Mutating a minibinder against carbonic anhydrase

The target is carbonic anhydrase from Candidatus Uhrbacteria: MSHTCKAALVRCMDFRLDPELTDYVRSQNLLHDIDVISIAGAAKNIVDDPQGFVMTQIGLSVKLHEITEVHLMHHSDCGAYGGSKMFASLEEEKAMHIEQMQKAKEVISTSYPSLIVTMFFAVIGENQHISFVEKVG

We start from this 73-residue minibinder: FNVETELPGYTLVSAMGIVENDGKEVVFFLLFRHPETGEEEARLQRFPIRSEADKQAAMELAERLSARARANQ

Backbone model:
């Protein structure tokens, strides 16, 4: 029997994202059914290096685990993008993250047209934990 | 939002809001833990979002519940 899973999650390495990202995965019924690709800036690597490490990892998830979905998860106050201080508002920050994830989605879809790519934005609250996650495309 | 934030005998240890369905719904995910056994119970409660004001209110409630959960730790 080969082993397969439904999806790959591309998320940031930021330690503040857990345990809430695991709780998010639980809420989607994806525990034991998702590969995790953790890297500074998440989908930023796909945009900056479309033939680089993260795209290679996605390719392995397709080949070895037969995934059908990629979840791109960006978050507020991401150090790889200089943090929230680089933006006048959360809405401007969110818009930049959406633009980045959209570019990455286009790269993924060009290489793997059959993958369903979804994009999420997580808000880190004042307690330095995720309080809110929004599916943005 | 009339989120049920209590589970008798359990302590709230995690909470967040998840906006889904093309921005039309929010799911509040609440995780409760039994203080003696460590058993965990997840509760998902779904509500409509009818406006941007609703989404802002959901975000604010999720922040308060998250803070409450952290204070219990």
């Amino acid at each position: 029997m080969s082993h397969t899973c439904k999806a790959a999650l591309v998320r940031c390495m930021d330690f503040r994202l857990d345990p809430e990202l695991t709780d998010y995965v639980r809420s989607q019924n994806l525990l034991h059914d998702i590969d995790v690709i953790s890297i500074a800036g998440a989908a930023k690597n796909i945009v900056d290096d479309p033939q680089g490490f993260v795209m290679t990892q996605i390719g392995l998830s397709v080949k070895l685990h037969e995934i059908t979905e990629v979840h791109l998860m960006h978050h507020s106050d991401c150090g790889a993008y200089g943090g929230s201080k680089m933006f006048a508002s959360l809405e401007e920050e969110k818009a930049m993250h959406i633009e980045q994830m959209q570019k990455a989605k286009e790269v993924i879809s060009t290489s793997y047209p059959s993958l369903i790519v979804t994009m999420f934005f997580a808000v880190i609250g004042e307690n330095q934990h995720i309080s809110f996650v929004e599916k943005v495309g | 939002f009339n989120v049920e934030t209590e589970l008798p005998g359990y302590t709230l240890v995690s909470a967040m809001g998840i906006v889904e369905n093309d921005g039309k719904e929010v799911v509040f995910f609440l995780l409760f833990r039994h203080p003696e056994t460590g058993e965990e119970e997840a509760r998902l409660q779904r509500f409509p979002i009818r406006s941007e004001a609703d989404k802002q209110a959901a975000m604010e409630l999720a922040e308060r519940l998250s803070a409450r959960a952290r204070a219990n730790q």

Structures and outcomes here are computed rather than measured, with each mutation's effect inferred from how a model judges the predicted interface.

Step 1. We begin with Leu44Ala + Ser66Ala + Arg70Phe in the binder. Leu44 rests against the target's Ser27, Ser66 hydrogen-bonds to its Asn127, and Arg70 forms a salt bridge with its Glu20. Computed binding goes down sharply, so the starting design remains the incumbent, our best so far. Ala44 loses touch with the target, Ala66 keeps only a backbone hydrogen bond, and Phe70 cannot pair with Glu20. The lost polar contacts are a plausible cause, though the mutations cannot be judged separately.

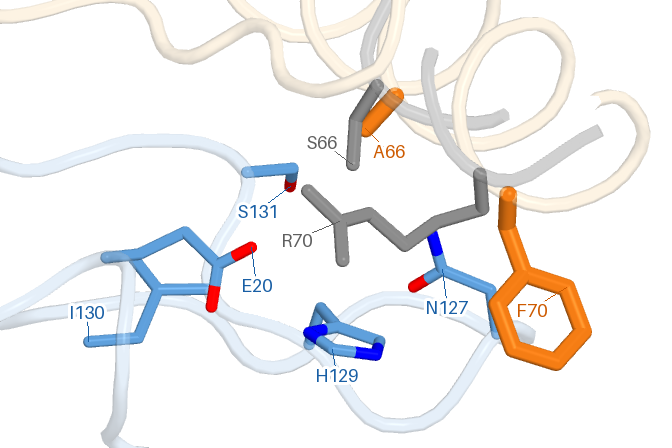
Ser66Ala + Arg70Phe near target Glu20, Asn127 and His129, with old side chains in gray, new ones in orange and target residues in blue. Only one of the repeated predictions is pictured each time, with dashes for its possible hydrogen bonds; only those that persist from model to model count as bonds in the text.

Step 2. Next is Glu20Lys, on the binder's first strand, where the glutamate hydrogen-bonds to target Gln28. The mutation is predicted to be harmless but brings no gain, and the incumbent stays. Lysine only grazes Gln28, which suggests that neither the hydrogen bond nor the negative charge matters much here.

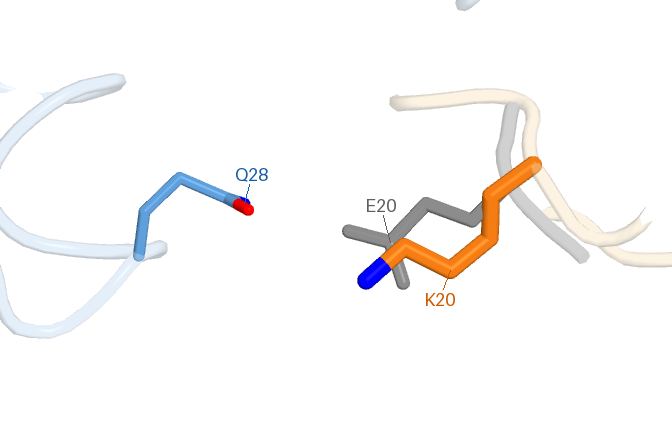
The binder's Glu20Lys beside target Gln28.

Step 3. In Glu40Phe + Met59Leu, we replace a third-strand glutamate that pairs with target Arg26 and a first-helix methionine that lies against target Phe132. Predicted affinity falls, and neither mutation is kept. Leu59 still meets Phe132, but Phe40 finds no steady partner, and binder Val19 loses its backbone hydrogen bond to target Lys135. The cost may come from either site, or from a small shift in how the binder sits.

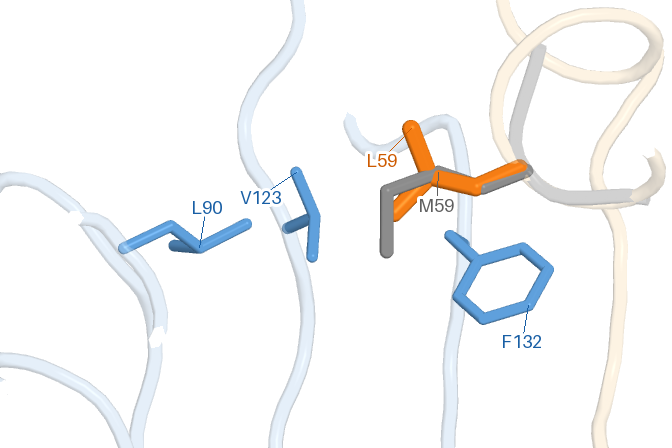
Met59Leu with target Leu90, Val123 and Phe132.

Step 4. Glu63Gln + Ala67Ile changes the binder's first helix. Glu63 hydrogen-bonds to target Ser131 and the backbone of target Glu126, close to that residue's negative charge, while Ala67 hardly reaches target Asn127. The pair is predicted to boost binding and gives us a new incumbent. Gln63 preserves the hydrogen bonds without the charge, and Ile67 settles against Asn127. Relief of repulsion and a closer fit probably both contribute.

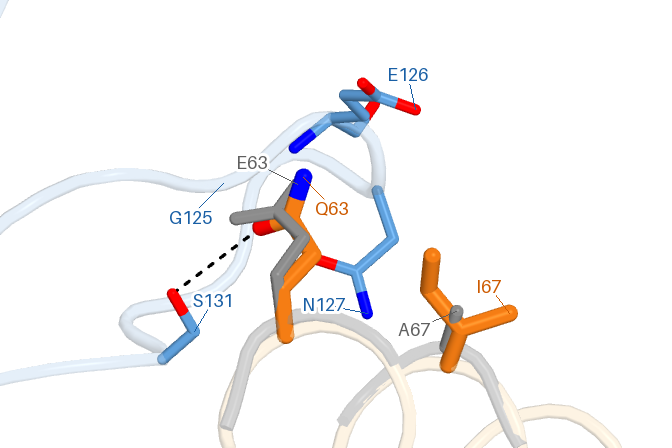
Glu63Gln + Ala67Ile facing target Gly125, Glu126, Asn127 and Ser131.

Step 5. On that background we try Met59Arg, replacing the methionine beside target Phe132. Computed binding holds about level, and we keep methionine. Arginine also lies against Phe132, so its long hydrocarbon stem can presumably stand in for the old side chain.

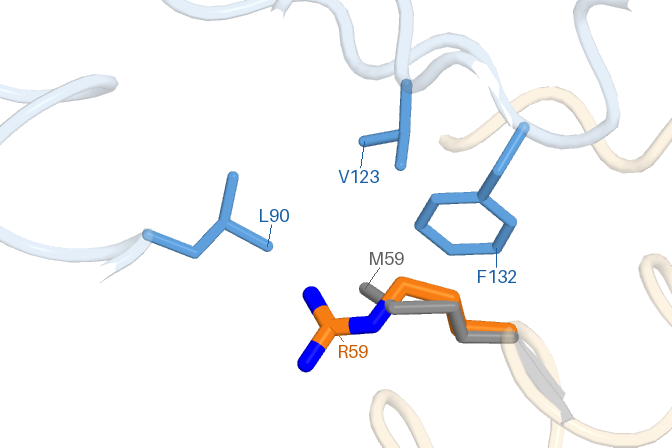
Met59Arg near target Leu90, Val123 and Phe132.

Step 6. Now take Phe29Met + Ile67Tyr. Phe29, on the binder's second strand, touches Asp23, Arg26 and Ser27 of the target, and Ile67 touches its Asn127. The combination is predicted to be harmful and is dropped. Tyr67 still meets Asn127, but Met29 no longer reaches Arg26. The binder's Ser14, Glu40 and Leu44 also lose their contacts with this target helix, so a looser fit along it may be responsible.

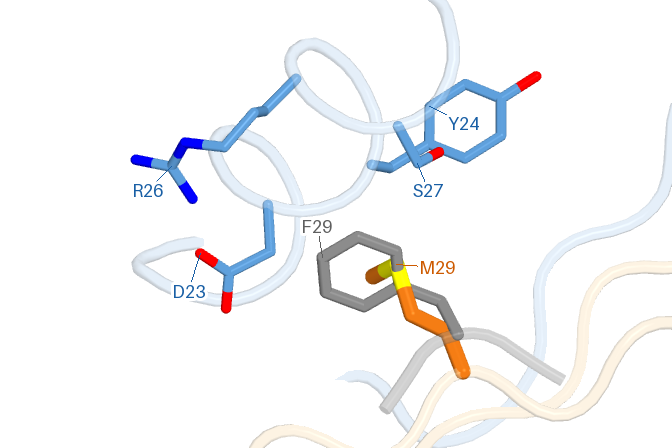
Phe29Met opposite target Asp23, Tyr24, Arg26 and Ser27.

Step 7. Ser14Arg + Phe29Trp + Arg70His spans the binder's sheet and helix. Ser14 hydrogen-bonds to target Asp23, Phe29 leans on the same target helix, and Arg70 forms a salt bridge with target Glu20. Predicted affinity rises, and all three mutations join the incumbent. Arg14 now pairs with Asp23 and touches target Pro19, despite the nearby positive charge of target Arg26. Trp29 rests on Asp23, and His70 hydrogen-bonds to the target's Glu20 and His129. A better match to this acidic patch is a likely reason, though no single mutation can take the credit.

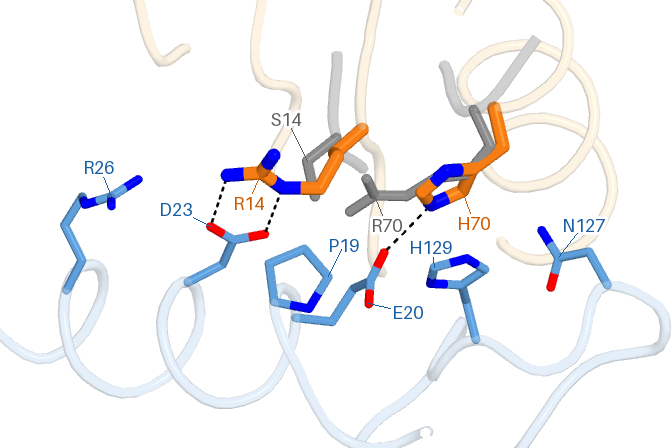
Ser14Arg + Arg70His with target Pro19, Glu20, Asp23, Arg26 and His129.

Step 8. Arg14His + Ile18Trp alters the first strand, where Arg14 pairs with target Asp23 and Ile18 just brushes target Ser27 and Val133. Predicted binding is essentially unchanged, so the incumbent stands. His14 gives up the salt bridge, while Trp18 spreads over the target's Tyr24, Ser27 and Val133. A loss and a gain may be cancelling, or both may be small.

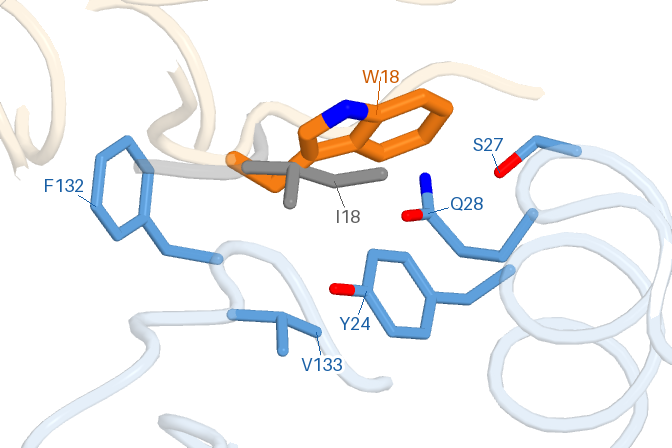
Ile18Trp beside target Tyr24, Ser27 and Val133.

Step 9. We turn to Gln63Val + Ser66Gly. Both old residues hydrogen-bond to a target loop, Gln63 to the backbone of Glu126 and Ser66 to Asn127. Predicted affinity falls steeply, and we discard the pair. Val63 touches target Ser131 instead of the loop, and Gly66 retains only its backbone bond. Losing the side-chain hydrogen bonds probably hurts, and glycine may also weaken the binder's helix.

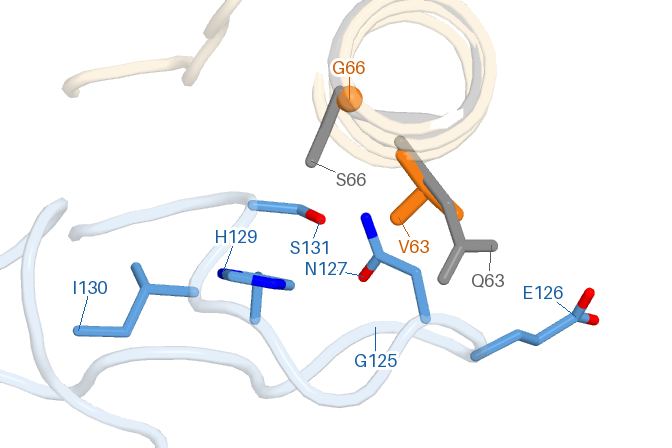
Gln63Val + Ser66Gly near target Glu126, Asn127 and Ser131.

Step 10. Met16Arg + Met59Arg + Gln63Arg introduces three positive charges. Met16, on the first strand, nestles among target Asp23, Tyr24 and Ser131; Met59 meets target Leu90, Val123 and Phe132; and Gln63 bonds to the target loop. The set is predicted to diminish binding greatly and is not kept. Arg16 loses Tyr24, and Arg63 trades its hydrogen bond to the backbone of target Glu126 for a salt bridge. Since Met59Arg alone is tolerated in step 5, suspicion falls on positions 16 and 63.

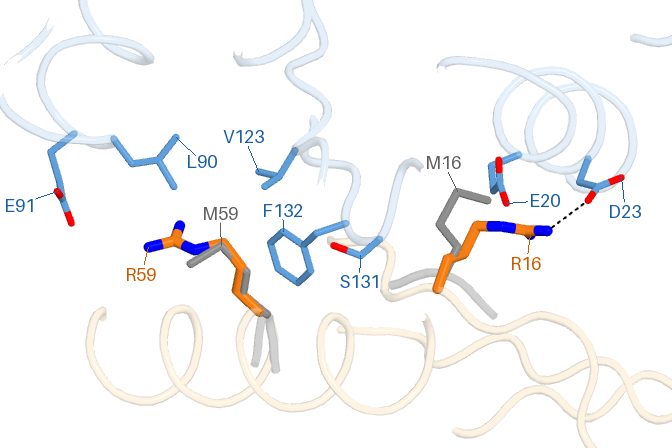
Met16Arg + Met59Arg with target Asp23, Leu90, Ser131 and Phe132.

Step 11. With Met16Val + Met59Val + Ser66Thr, we replace the methionines that reach target Tyr24 and Leu90, and the serine bonded to target Asn127. Computed binding drops a long way, leaving the incumbent in place. Val16 scarcely reaches the target, Val59 keeps only target Phe132, and Thr66 touches target Ser131 without bonding to Asn127. These side chains branch close to the backbone, and likely lack the reach or shape these sites need.

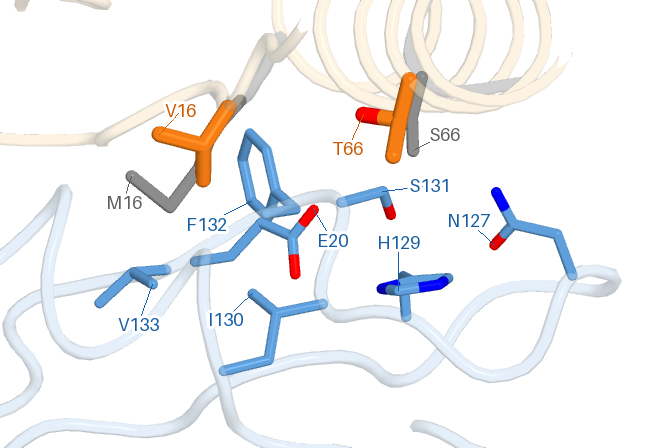
Met16Val + Ser66Thr near target Glu20, Asn127 and Ser131.

Step 12. Consider Gly17Glu + Ala67's return by way of Ile67Ala. Binder Gly17 makes backbone hydrogen bonds with target Ser131 and Val133, joining strand to strand, while Ile67 lies against target Asn127. This is predicted to be very harmful, and we set it aside. Glu17 keeps the strand pairing but presses against target Phe132, and Ala67 nearly loses Asn127. Binder Gln63 also leaves target Glu126, so a side chain at 17 may be displacing the helix.

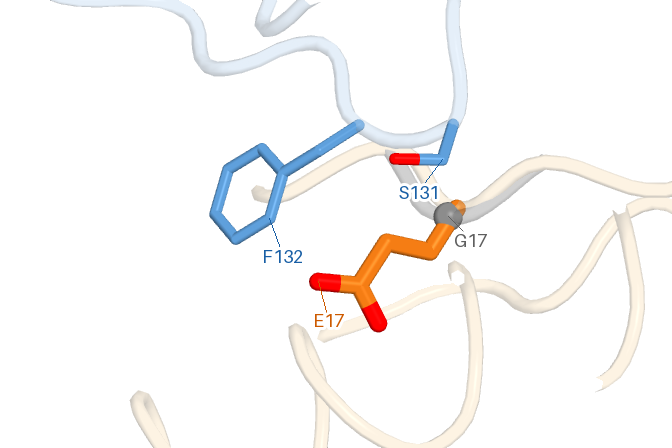
Gly17Glu next to target Ser131 and Phe132.

Step 13. Met16His + Val19Trp lies on the same binder strand. Met16 touches target Asp23, Tyr24 and Ser131, while Val19 touches target Phe132 and Glu134 and pairs with the backbone of target Val133. Predicted affinity falls heavily, and the incumbent stays. Trp19 keeps the valine's partners, but His16 loses Tyr24, and binder Lys55 no longer rests on Glu134. A poorer fit at 16 or crowding at 19 could explain it.

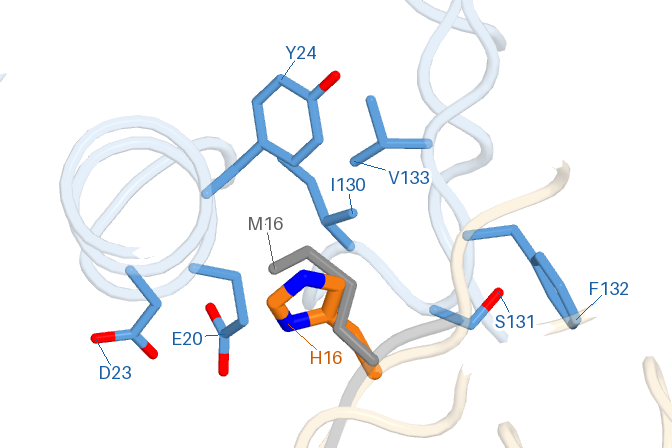
Met16His among target Asp23, Tyr24 and Ser131.

Step 14. Next comes Gly17Ala + Leu31Trp + Gln63Met. Gly17 pairs with the target strand, Leu31 on the second strand skims target Arg26, and Gln63 bonds to the backbone of target Glu126. Computed binding goes down markedly, so none is retained. Ala17 meets target Phe132 and Trp31 meets target Asp23, but Met63 makes only glancing contact and binder His70 loses its hydrogen bonds. Crowding at 17 and the missing amide at 63 are both plausible causes.

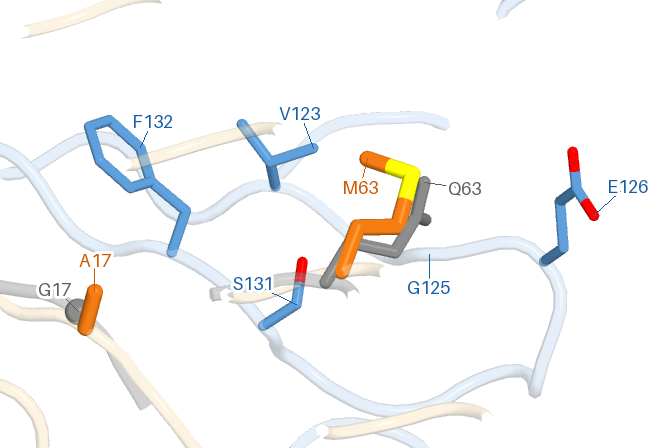
Gly17Ala + Gln63Met with target Gly125, Glu126, Ser131 and Phe132.

Step 15. Ala62Tyr is a single mutation in the binder's helix, where alanine lightly touches target Ser131 and Phe132. It is predicted to diminish binding severely, and alanine stays. Tyrosine lies against Ser131 and hydrogen-bonds to the backbone of target Ile130, but binder Gly17 loses its backbone bond to Ser131. The ring seems to wedge the paired strands apart, costing more than its new contacts return.

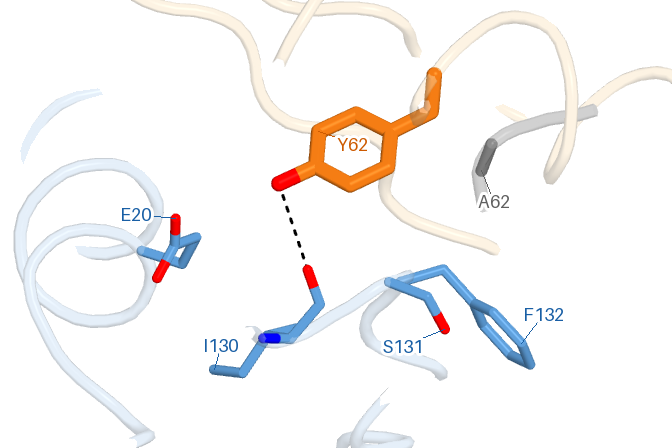
Ala62Tyr beside target Ile130, Ser131 and Phe132.

Step 16. Ala62Phe + Gln63Leu replaces that same alanine near the target strand, along with the glutamine bonded to the target loop. Predicted affinity falls far below the incumbent's, and we drop both. Phe62 contacts target Ser131 and Phe132, while Leu63 touches target Glu126 and Asn127 without a hydrogen bond. Together with step 15, this suggests too little room for a ring at 62, though leucine may add to the cost.

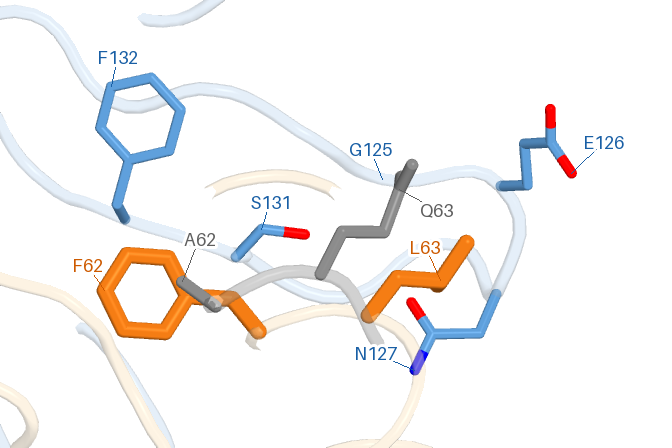
Ala62Phe + Gln63Leu facing target Glu126, Asn127, Ser131 and Phe132.

Step 17. One helical turn away, Ala58Leu enlarges a binder residue at the fringe of target Phe132. It is predicted to be harmless, with no advantage to carry forward. Leucine also makes only faint contact with Phe132, so the extra bulk probably lies outside the tight part of the interface.

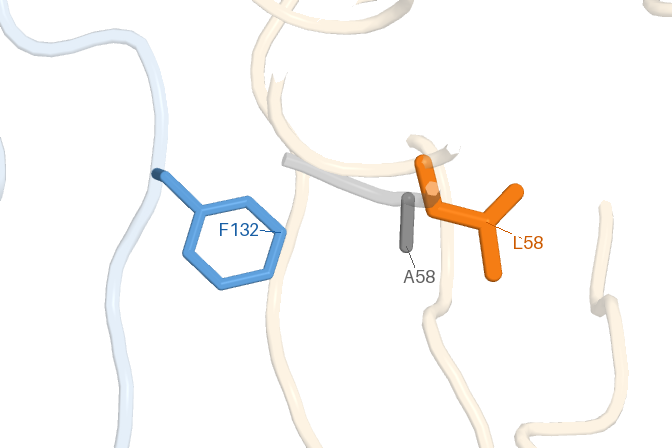
Ala58Leu near target Phe132.

Step 18. Glu40Thr takes us back to the third strand, where the incumbent's glutamate no longer has a steady target contact. The mutation is predicted to be helpful, and this design becomes the incumbent. Threonine has no steady partner either, so its own contacts do not explain the gain. The effect may be indirect: binder Trp29 now touches target Tyr24 and hydrogen-bonds to target Ser27, and binder Arg14 reaches target Glu20.

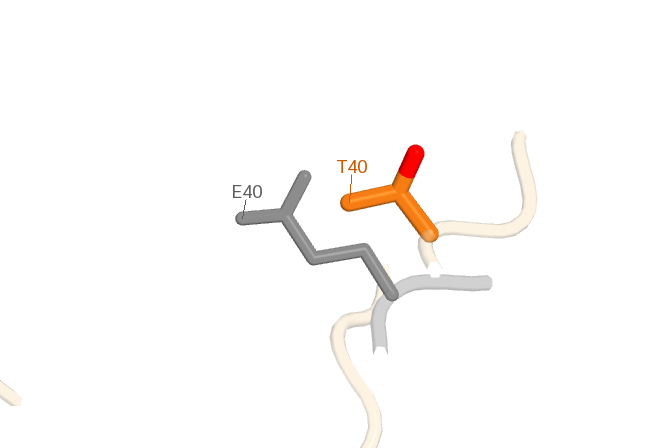
Glu40Thr, with no target residue close enough to be drawn.

Step 19. On this background we revisit Met59Arg, with methionine lying against target Leu90 and Phe132. Computed binding barely moves, and methionine is retained. Arginine keeps both contacts, again suggesting that a long, flexible side chain serves here even with a charged tip.

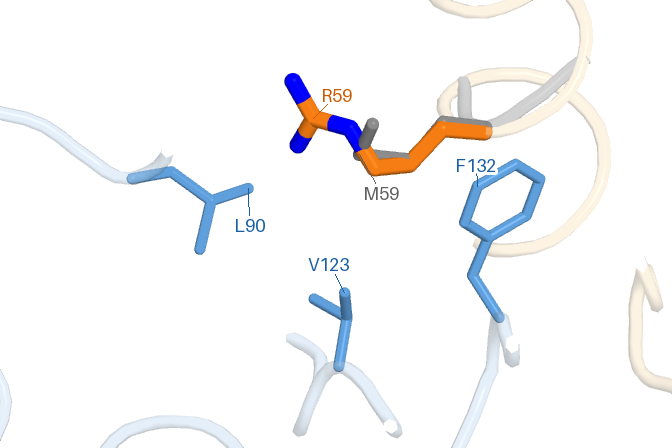
Met59Arg alongside target Leu90, Val123 and Phe132.

The best design overall is the incumbent from step 18, whose predicted binding is far stronger than the starting design's. It carries Ser14Arg + Phe29Trp + Glu40Thr + Glu63Gln + Ala67Ile + Arg70His.

Its sequence is: FNVETELPGYTLVRAMGIVENDGKEVVFWLLFRHPETGETEARLQRFPIRSEADKQAAMELAQRLSIRAHANQ

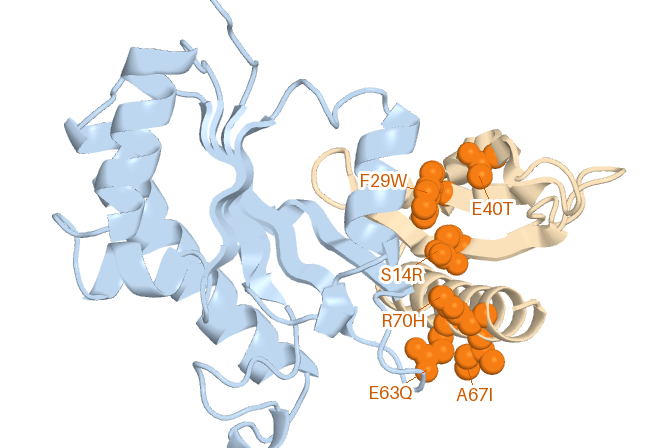
The whole final complex, with the target in pale blue, the binder in pale orange and the side chains that differ from the start as orange spheres.

So what does this target want from a binder? The predictions favor a strand paired with its own, with binder Gly17 and Val19 bonding to the backbone of target Ser131, Val133 and Lys135. Around that pairing they favor small binder residues, glycine at 17 and alanine at 62, flanked by long, flexible ones: methionine at 16 reaching target Tyr24, and methionine or arginine at 59 against target Leu90 and Phe132.

Along the target loop from Gly125 to His129, the predictions favor neutral hydrogen-bonding side chains, the binder's Gln63 and Ser66, with its Ile67 resting on target Asn127. At the target's acidic helix, they favor binder Arg14 paired with Asp23, binder His70 bonded to Glu20, and binder Trp29 across Asp23, Tyr24 and Ser27, perhaps helped indirectly by threonine at 40.

They argue against a ring at binder position 62, a side chain at 17, short branched or polar replacements at 16, and giving up the hydrogen bonds at 63 and 66. Most of these warnings come from combined mutations, so they are tentative for any one position. The clearest comes from Ala62Tyr alone, where new contacts arrive at the expense of the strand pairing and predicted binding falls sharply.